# Designing a minibinder against a mycobacterial DUF732 domain-containing protein

Target: MGVYLSRDKTATSPGPQTVTISASSAAIAPADGADAQFLSLLDGYGIKDNGKAAIRQRFMELGHHTCFLLLPPRPQSLELTVNNILSAQDQDTAAGNRWPMRFTHDDAEHLAQSAITAYCPSAQK

Starting binder and first template: MSKYMKKILEWAKKELGEPPYKLKITVLPAGPDLVEPGLMVYRDPNSPELAISKTVSKEEFKGLSAEELQEKAAEKIVEAIEEL

Predicted starting complex, target first:
Amino acid sequence: MGVYLSRDKTATSPGPQTVTISASSAAIAPADGADAQFLSLLDGYGIKDNGKAAIRQRFMELGHHTCFLLLPPRPQSLELTVNNILSAQDQDTAAGNRWPMRFTHDDAEHLAQSAITAYCPSAQK
Amino acid sequence: MSKYMKKILEWAKKELGEPPYKLKITVLPAGPDLVEPGLMVYRDPNSPELAISKTVSKEEFKGLSAEELQEKAAEKIVEAIEEL
Repeated sequence: MGVYLSRDKTATSPGPQTVTISASSAAIAPADGADAQFLSLLDGYGIKDNGKAAIRQRFMELGHHTCFLLLPPRPQSLELTVNNILSAQDQDTAAGNRWPMRFTHDDAEHLAQSAITAYCPSAQK
Repeated sequence: MSKYMKKILEWAKKELGEPPYKLKITVLPAGPDLVEPGLMVYRDPNSPELAISKTVSKEEFKGLSAEELQEKAAEKIVEAIEEL
């Protein structure tokens, strides 16, 4: 279980920049618009969490991480992100945390593409 | 504003040039004993243009208040920027 730090300061910013810090200590963070979109895209691809909050959280973590790998200043390839997702499943299985479905390469690619659409659409440029 | 946030803003300005922009700092899980403080920079509120992170030990973030977490995350993000 992880900790997310996020804070929105847009209402008080006097200069050209705004700082937003997100914080979440729960296994399930409240979905914002982007998280709900991501999960809806996964459902459309048939990528299921079977109602398991820990699995849903894991998928969101992988989705956010995909964007860290794809955006400047040091963008990686989509294939690297796909392999990272498949490796994460293998690591979780070895640790006794089996996912509700065995991902194919296509499933991992769909998760990565869903993350691009919901979290970092500029990465498609 | 903190010295780390100033360095982050200077870096974002160097990379994107044109304020205004929005900075989002997160600390994501990265493994059993690891976390990933990271930064995304936005001009369009729905589409980040830059992202940078650094994976570190969870121990560095234990016992911190929300404000201390923000400052520690900013520190790690500056370290990541300086390693580019």

All structures and effects of sequence changes here come from computer predictions, not measurements.

## Histidine in place of Tyr21, glycine in place of Pro48, asparagine in place of Ala51

Q: Are these binder changes a predicted help, a hindrance, or neither?

A: A large hindrance, with no reliable pose. In the template, the best design so far, Tyr21 touches target Gln17, loop residue Pro48 rests on target Leu71, Tyr119 and Cys120, and Ala51 meets target Phe68 and Leu71. Flexible glycine and polar asparagine may suit these largely hydrophobic patches poorly.

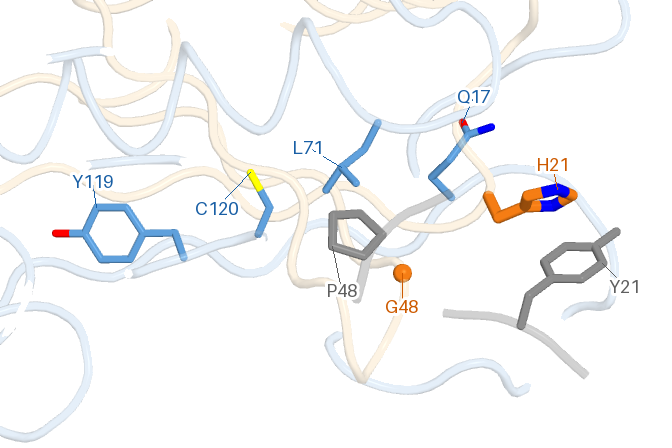
Gly48 and His21 near target Gln17, Leu71, Tyr119 and Cys120, with old side chains gray, new ones orange and target residues blue. Each close-up shows one of several predicted models, with close polar atoms joined by dashes; only those that persist from model to model count as bonds in the text.

## Lysine in place of Tyr4, isoleucine in place of Leu50, asparagine in place of Ala51

Q: Does this candidate weaken or strengthen the modelled association?

A: It weakens it greatly, leaving the pose uncertain. Tyr4 has no steady target contact, whereas the third strand's Leu50 and Ala51 both meet target Pro72. Asparagine at 51, shared with the previous candidate, is a suspect.

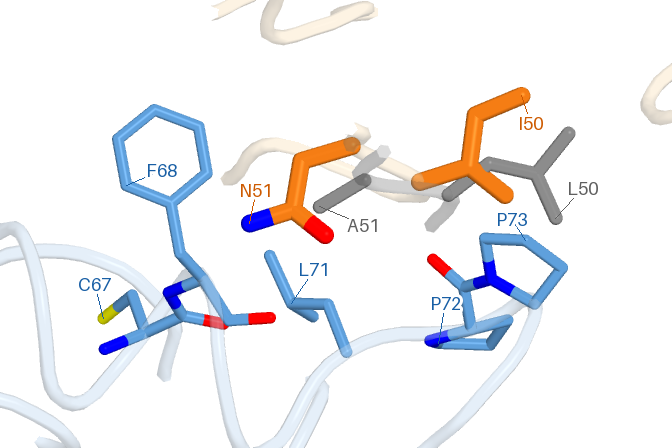
Asn51 and Ile50 near target Phe68, Leu71 and Pro72.

## Asparagine in place of Leu9, lysine in place of Pro48, asparagine in place of Glu49

Q: Could these changes give a tighter predicted hold?

A: No, a much looser one. Asn49 reaches target Leu71, but Lys48 loses proline's packing and backbone hydrogen bond to target Ser122. The binder's neighboring Ser47 also lets go, suggesting a dislodged loop.

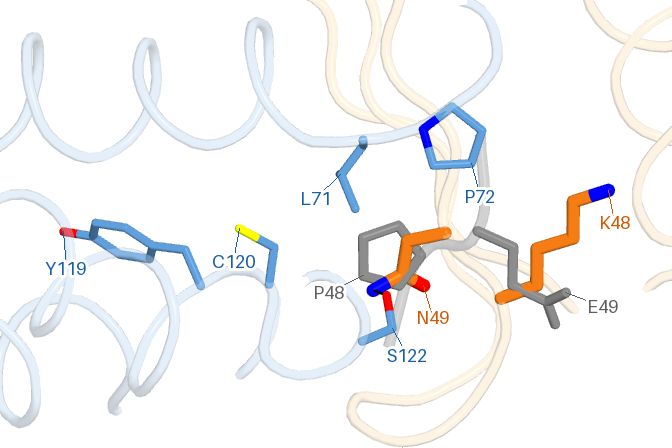
Asn49 and Lys48 near target Leu71, Tyr119 and Ser122.

## Glutamine in place of Pro48, proline in place of Glu49, phenylalanine in place of Leu50

Q: What do these changes do to the computed interaction?

A: They loosen it sharply, and no dependable pose emerges. Moving the rigid proline along by one position may distort the approach to target Leu71 and Pro72.

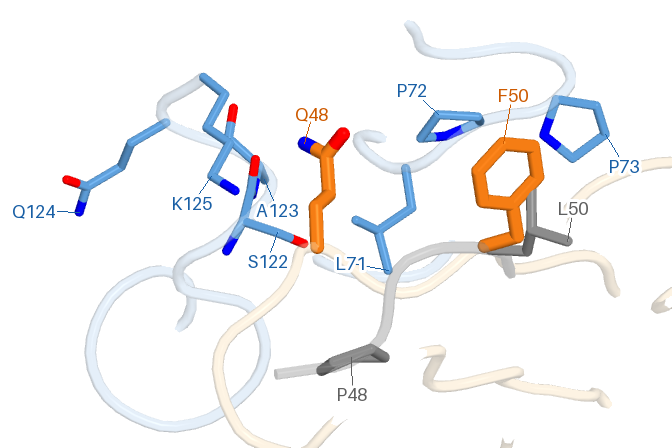
Gln48 and Phe50, laid onto the template's pose, near target Leu71, Pro72 and Ser122.

## Phenylalanine in place of Val27, isoleucine in place of Leu28, lysine in place of Leu69

Q: What is the predicted verdict: help, hindrance, or neither?

A: A help, so this becomes the template. On the first strand, Ile28 keeps target Phe68 and trades Tyr4 for His65. Phe27 only grazes the target, Lys69 gives up target Leu5, and the shifted pose brings binder Ile52 against target Pro73. No single change can be credited.

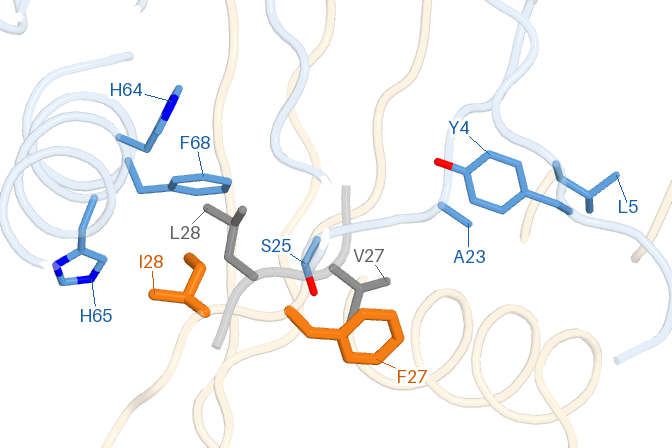
Ile28 and Phe27 near target Ala23, His65 and Phe68.

## Leucine in place of Lys22, methionine in place of Leu23, valine in place of Ile25, leucine in place of Ala51

Q: Is the predicted association weaker or stronger?

A: Far weaker, without a trustworthy pose. The template's Leu23 and Ile25 form backbone hydrogen bonds with target Thr20 and Ser22, as Ala51 does with target Pro72. A bulky leucine at 51 may crowd that close approach.

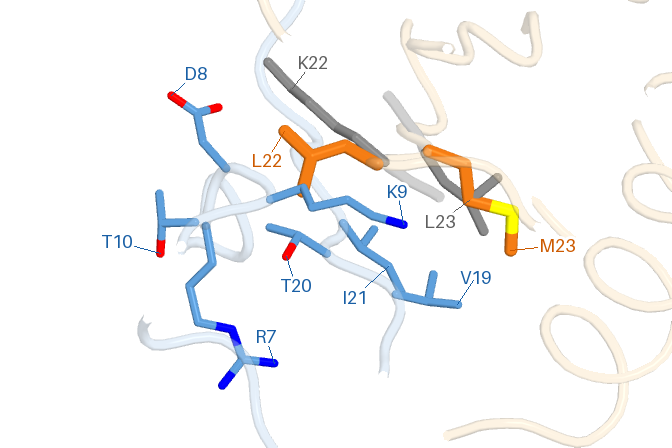
Leu22 and Met23, laid onto the template's pose, near target Val19, Thr20 and Ile21.

## Serine in place of Pro20, aspartate in place of Ile52

Q: Could this pair tighten the modelled hold?

A: No, it is far looser, and the placement is uncertain. Pro20 only brushes the target, but Ile52 lies against target Pro73, whose nonpolar ring probably makes a poor partner for charged aspartate.

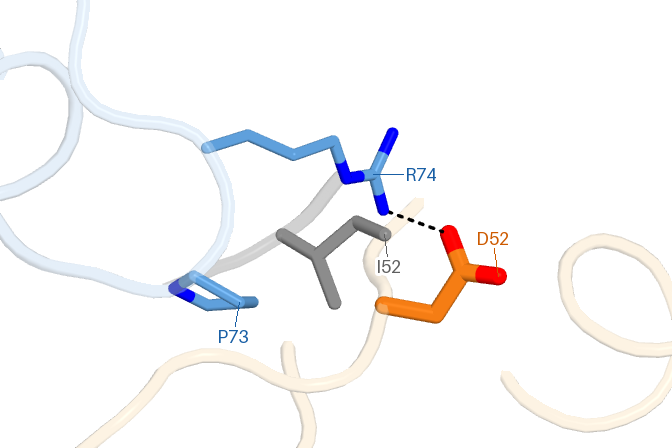
Asp52 near target Pro73 and Arg74.

## Leucine in place of Ile28, leucine in place of Met40

Q: What happens to the predicted interaction?

A: It tightens, and both changes carry forward. Both leucines keep target Phe68, while position 28 loses target His65 and position 40, on the second strand, loses target Cys67. Binder Thr26 now also reaches Phe68, but the contacts do not clearly explain the gain.

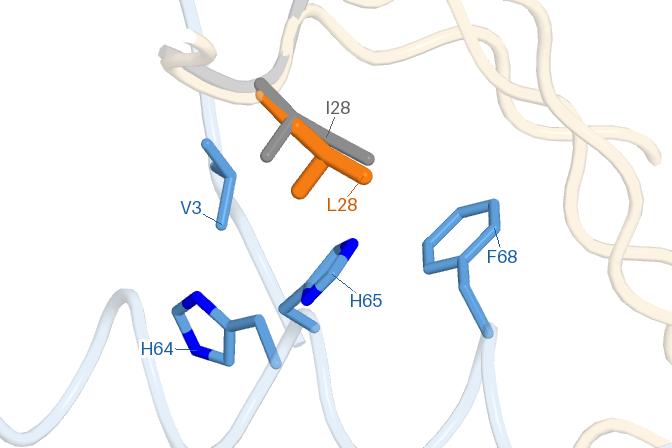
Leu28 near target His64, His65 and Phe68, with the old binder laid onto the new pose.

## Methionine in place of Leu23, alanine in place of Leu39, phenylalanine in place of Leu40, glycine in place of Ser53

Q: Are these changes expected to help, hinder, or do neither?

A: They hinder greatly. Phe40 adds target Cys67 and Leu71, but Met23 loses the backbone bond to target Thr20, and Gly53 hardly reaches target Phe68. Those losses, or trimming Leu39, may outweigh the ring's extra packing.

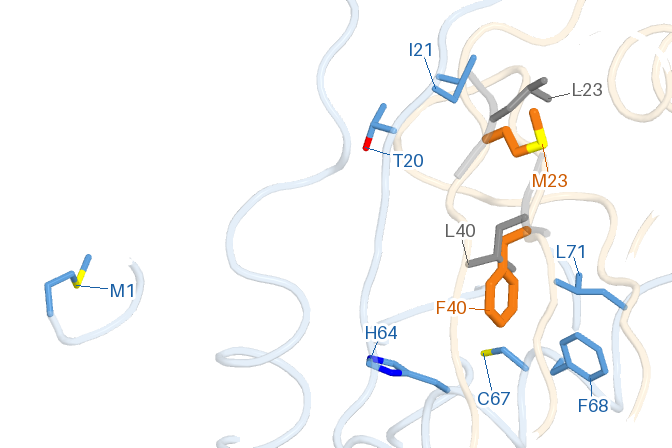
Met23 and Phe40 near target Thr20, Cys67, Phe68 and Leu71.

## Valine in place of Phe27, asparagine in place of Pro29, phenylalanine in place of Leu40, glycine in place of Ala51

Q: Does this candidate weaken or strengthen the computed association?

A: It strengthens it and becomes the template. Phe40 spans target His64, Cys67, Phe68 and Leu71, where leucine meets only Phe68. Gly51 sheds alanine's packing but keeps the backbone bond to target Pro72, perhaps making room for the ring. Val27 loses target Leu5, while Asn29's backbone hydrogen-bonds to target Glu61. The changes share the credit.

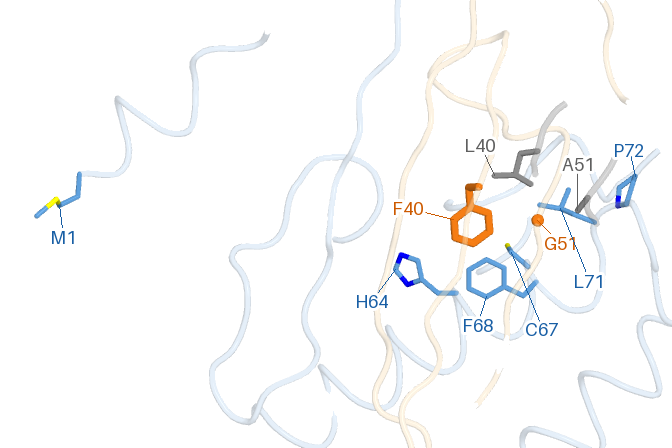
Gly51 and Phe40 near target His64, Phe68, Leu71 and Pro72.

## Leucine in place of Lys24, isoleucine in place of Val27, methionine in place of Phe40, glutamate in place of Gln70

Q: Could these changes give a tighter modelled hold?

A: No, a looser one, although Leu24, Ile27 and Glu70 gain target contacts, including Glu70's salt bridge to Arg7. Flexible Met40 loses target Cys67, and binder Ile52 leaves target Pro73, which may matter more.

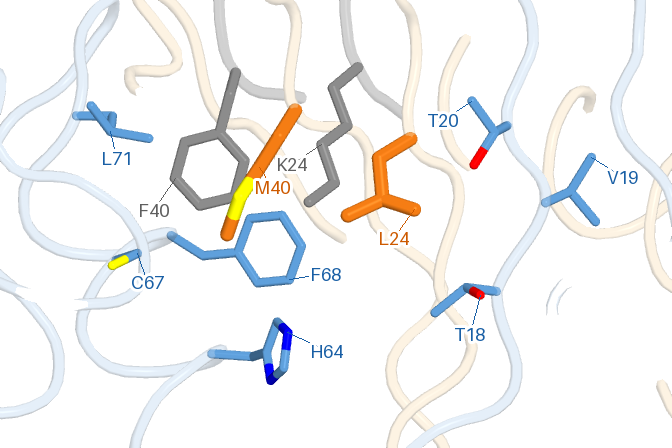
Met40 and Leu24 near target Thr18, Cys67 and Phe68.

## Phenylalanine in place of Leu23, methionine in place of Ile25

Q: What does this pair do to the predicted interaction?

A: Nothing notable, and the template stays. Phe23 gains a backbone bond to target Ile21, and Met25 trades packing for one to target Val19. This strand seems able to pair in several ways.

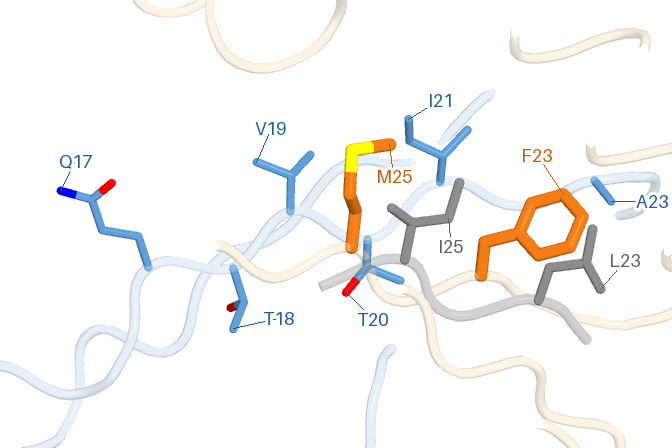
Phe23 and Met25 near target Val19, Ile21 and Ala23.

## Histidine in place of Leu23, phenylalanine in place of Pro48

Q: Is this pair a predicted help, a hindrance, or neither?

A: Neither, really. His23 finds a backbone bond to target Lys9. Phe48 loses target Leu71 and Cys120 but holds Tyr119 and Ser122, so another hydrophobic ring can apparently stand in for proline.

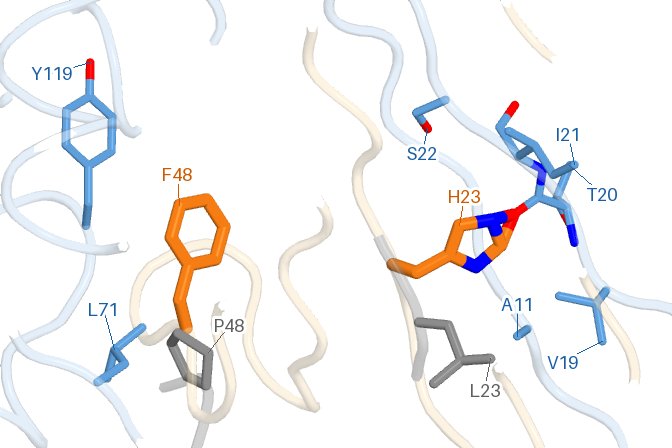
Phe48 and His23 near target Val19, Leu71 and Tyr119.

## Asparagine in place of Val27, serine in place of Asn29

Q: Does this pair weaken or strengthen the modelled association?

A: It does neither. Position 27 remains marginal, and Ser29 loses the bond to target Glu61, which therefore looks dispensable.

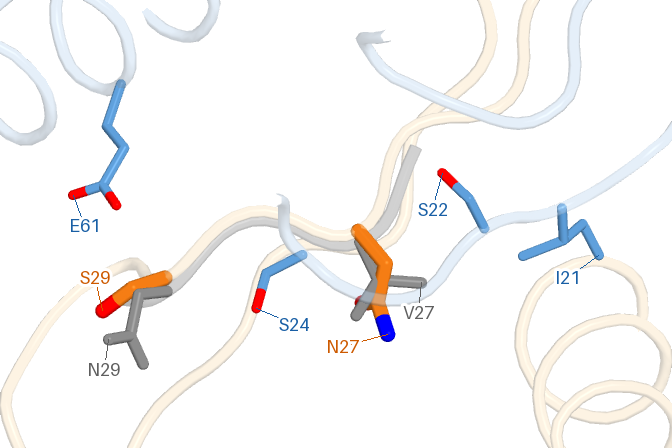
Ser29 and Asn27 near target Ser22 and Glu61.

## Lysine in place of Pro20, histidine in place of Lys24, asparagine in place of Ile25, leucine in place of Phe40

Q: Could this candidate have a tighter predicted hold?

A: No, a far looser one. Leu40 loses target His64 and Leu71, Asn25 loses target Val19, and binder Leu28 slips off target His64 and Phe68. Reduced hydrophobic coverage is a plausible cause.

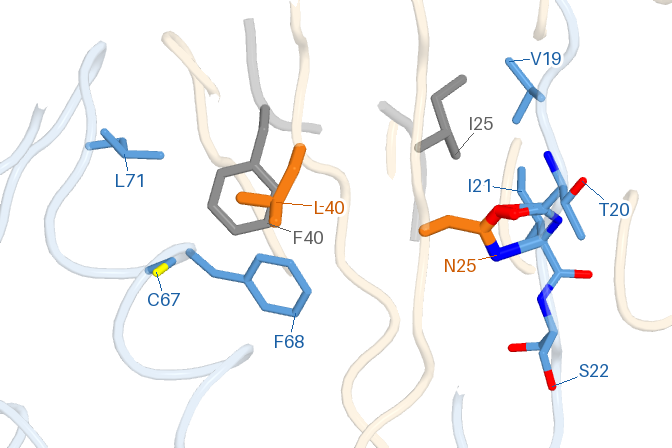
Leu40 and Asn25 near target Val19, Phe68 and Leu71.

## Alanine in place of Leu28, glutamine in place of Phe40, alanine in place of Gly51, valine in place of Gln70

Q: What do these changes do to the computed interaction?

A: They loosen it greatly. Small Ala28 leaves the target helix, polar Gln40 keeps only target Phe68, and Val70 loses target Val19 and Ile21. Ala51 regains its packing but apparently cannot compensate.

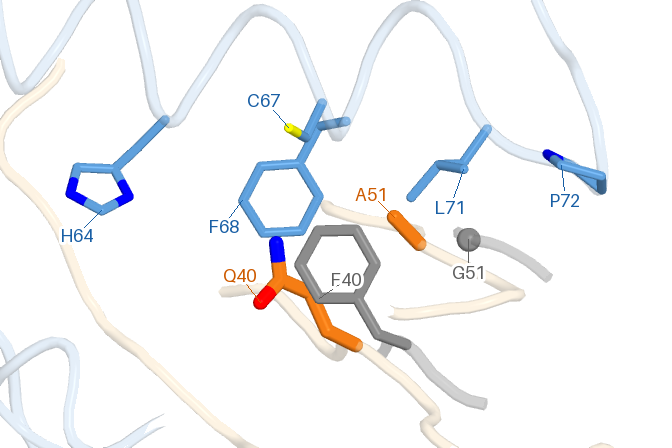
Ala51 and Gln40 near target Phe68, Leu71 and Pro72.

## Serine in place of Leu23, serine in place of Asn29, lysine in place of Glu36

Q: Are these changes a modelled help, a hindrance, or neither?

A: A large hindrance. Lys36, on the second strand, loses glutamate's hydrogen bond to target His65. Because Ser29 is tolerated in an earlier candidate, suspicion falls on the charge reversal or on Ser23, whose target contacts stay faint.

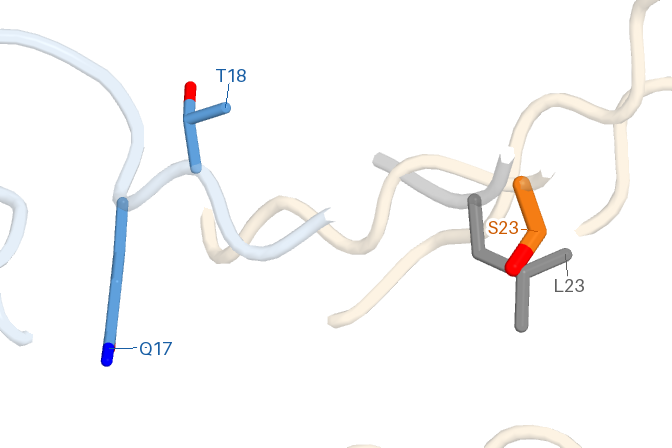
Ser23 near target Gln17 and Thr18.

## Phenylalanine in place of Leu9, tyrosine in place of Phe40, arginine in place of Gln70

Q: Is the predicted association weaker or stronger?

A: Neither, so the template stays. Tyr40 preserves the aromatic packing and adds a hydrogen bond to target His64. Phe9 makes no steady contact, and Arg70 loses target Val19 and Ile21, possibly offsetting any gain.

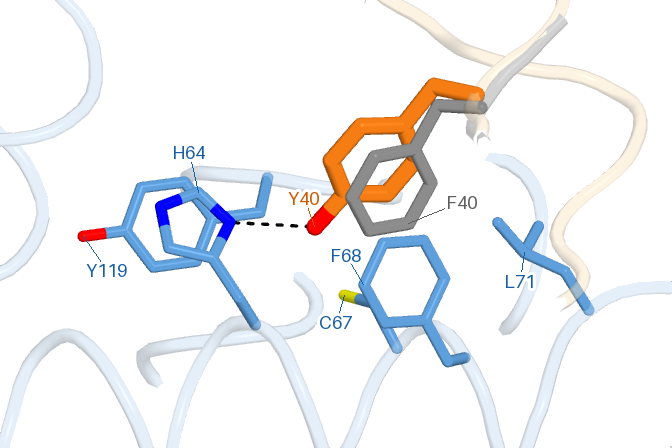
Tyr40 near target His64, Cys67, Phe68 and Leu71.

## What the predictions favor

The best design carries Asn29, Phe40, Gly51 and Lys69, and is predicted to bind far better than the start, with a confidently modelled interface.

Final binder: MSKYMKKILEWAKKELGEPPYKLKITVLNAGPDLVEPGLFVYRDPNSPELGISKTVSKEEFKGLSAEEKQEKAAEKIVEAIEEL

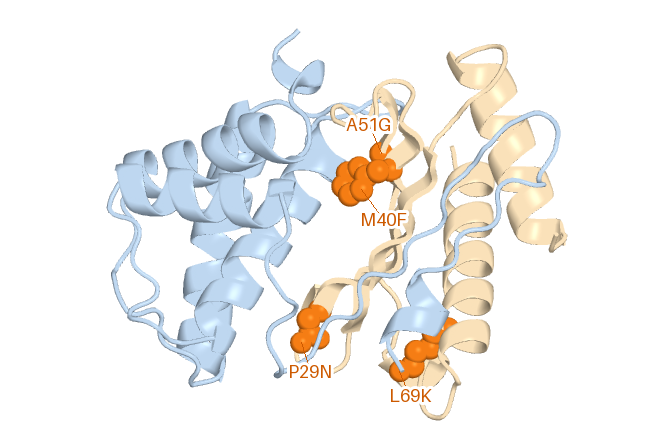
The final complex, with the target pale blue, the binder pale orange and changed side chains as orange spheres.

Since every candidate combines changes, preferences at single positions are inferences. The predictions favor covering the target's His64, Cys67, Phe68 and Leu71 with an aromatic ring at binder position 40, with Leu28 alongside and Glu36 hydrogen-bonding to target His65.

They also favor a tiny residue at binder position 51, its backbone bonded to target Pro72, hydrophobic side chains at 50 and 52 against target Pro72 and Pro73, and proline or phenylalanine at 48 against target Tyr119. Binder positions 23, 27 and 29 appear more adaptable.

Avoid glycine or polar side chains at 48, asparagine or leucine at 51, aspartate at 52, lysine at 36, and alanine at 28 together with glutamine at 40. Each appears only in candidates with much weaker predicted binding.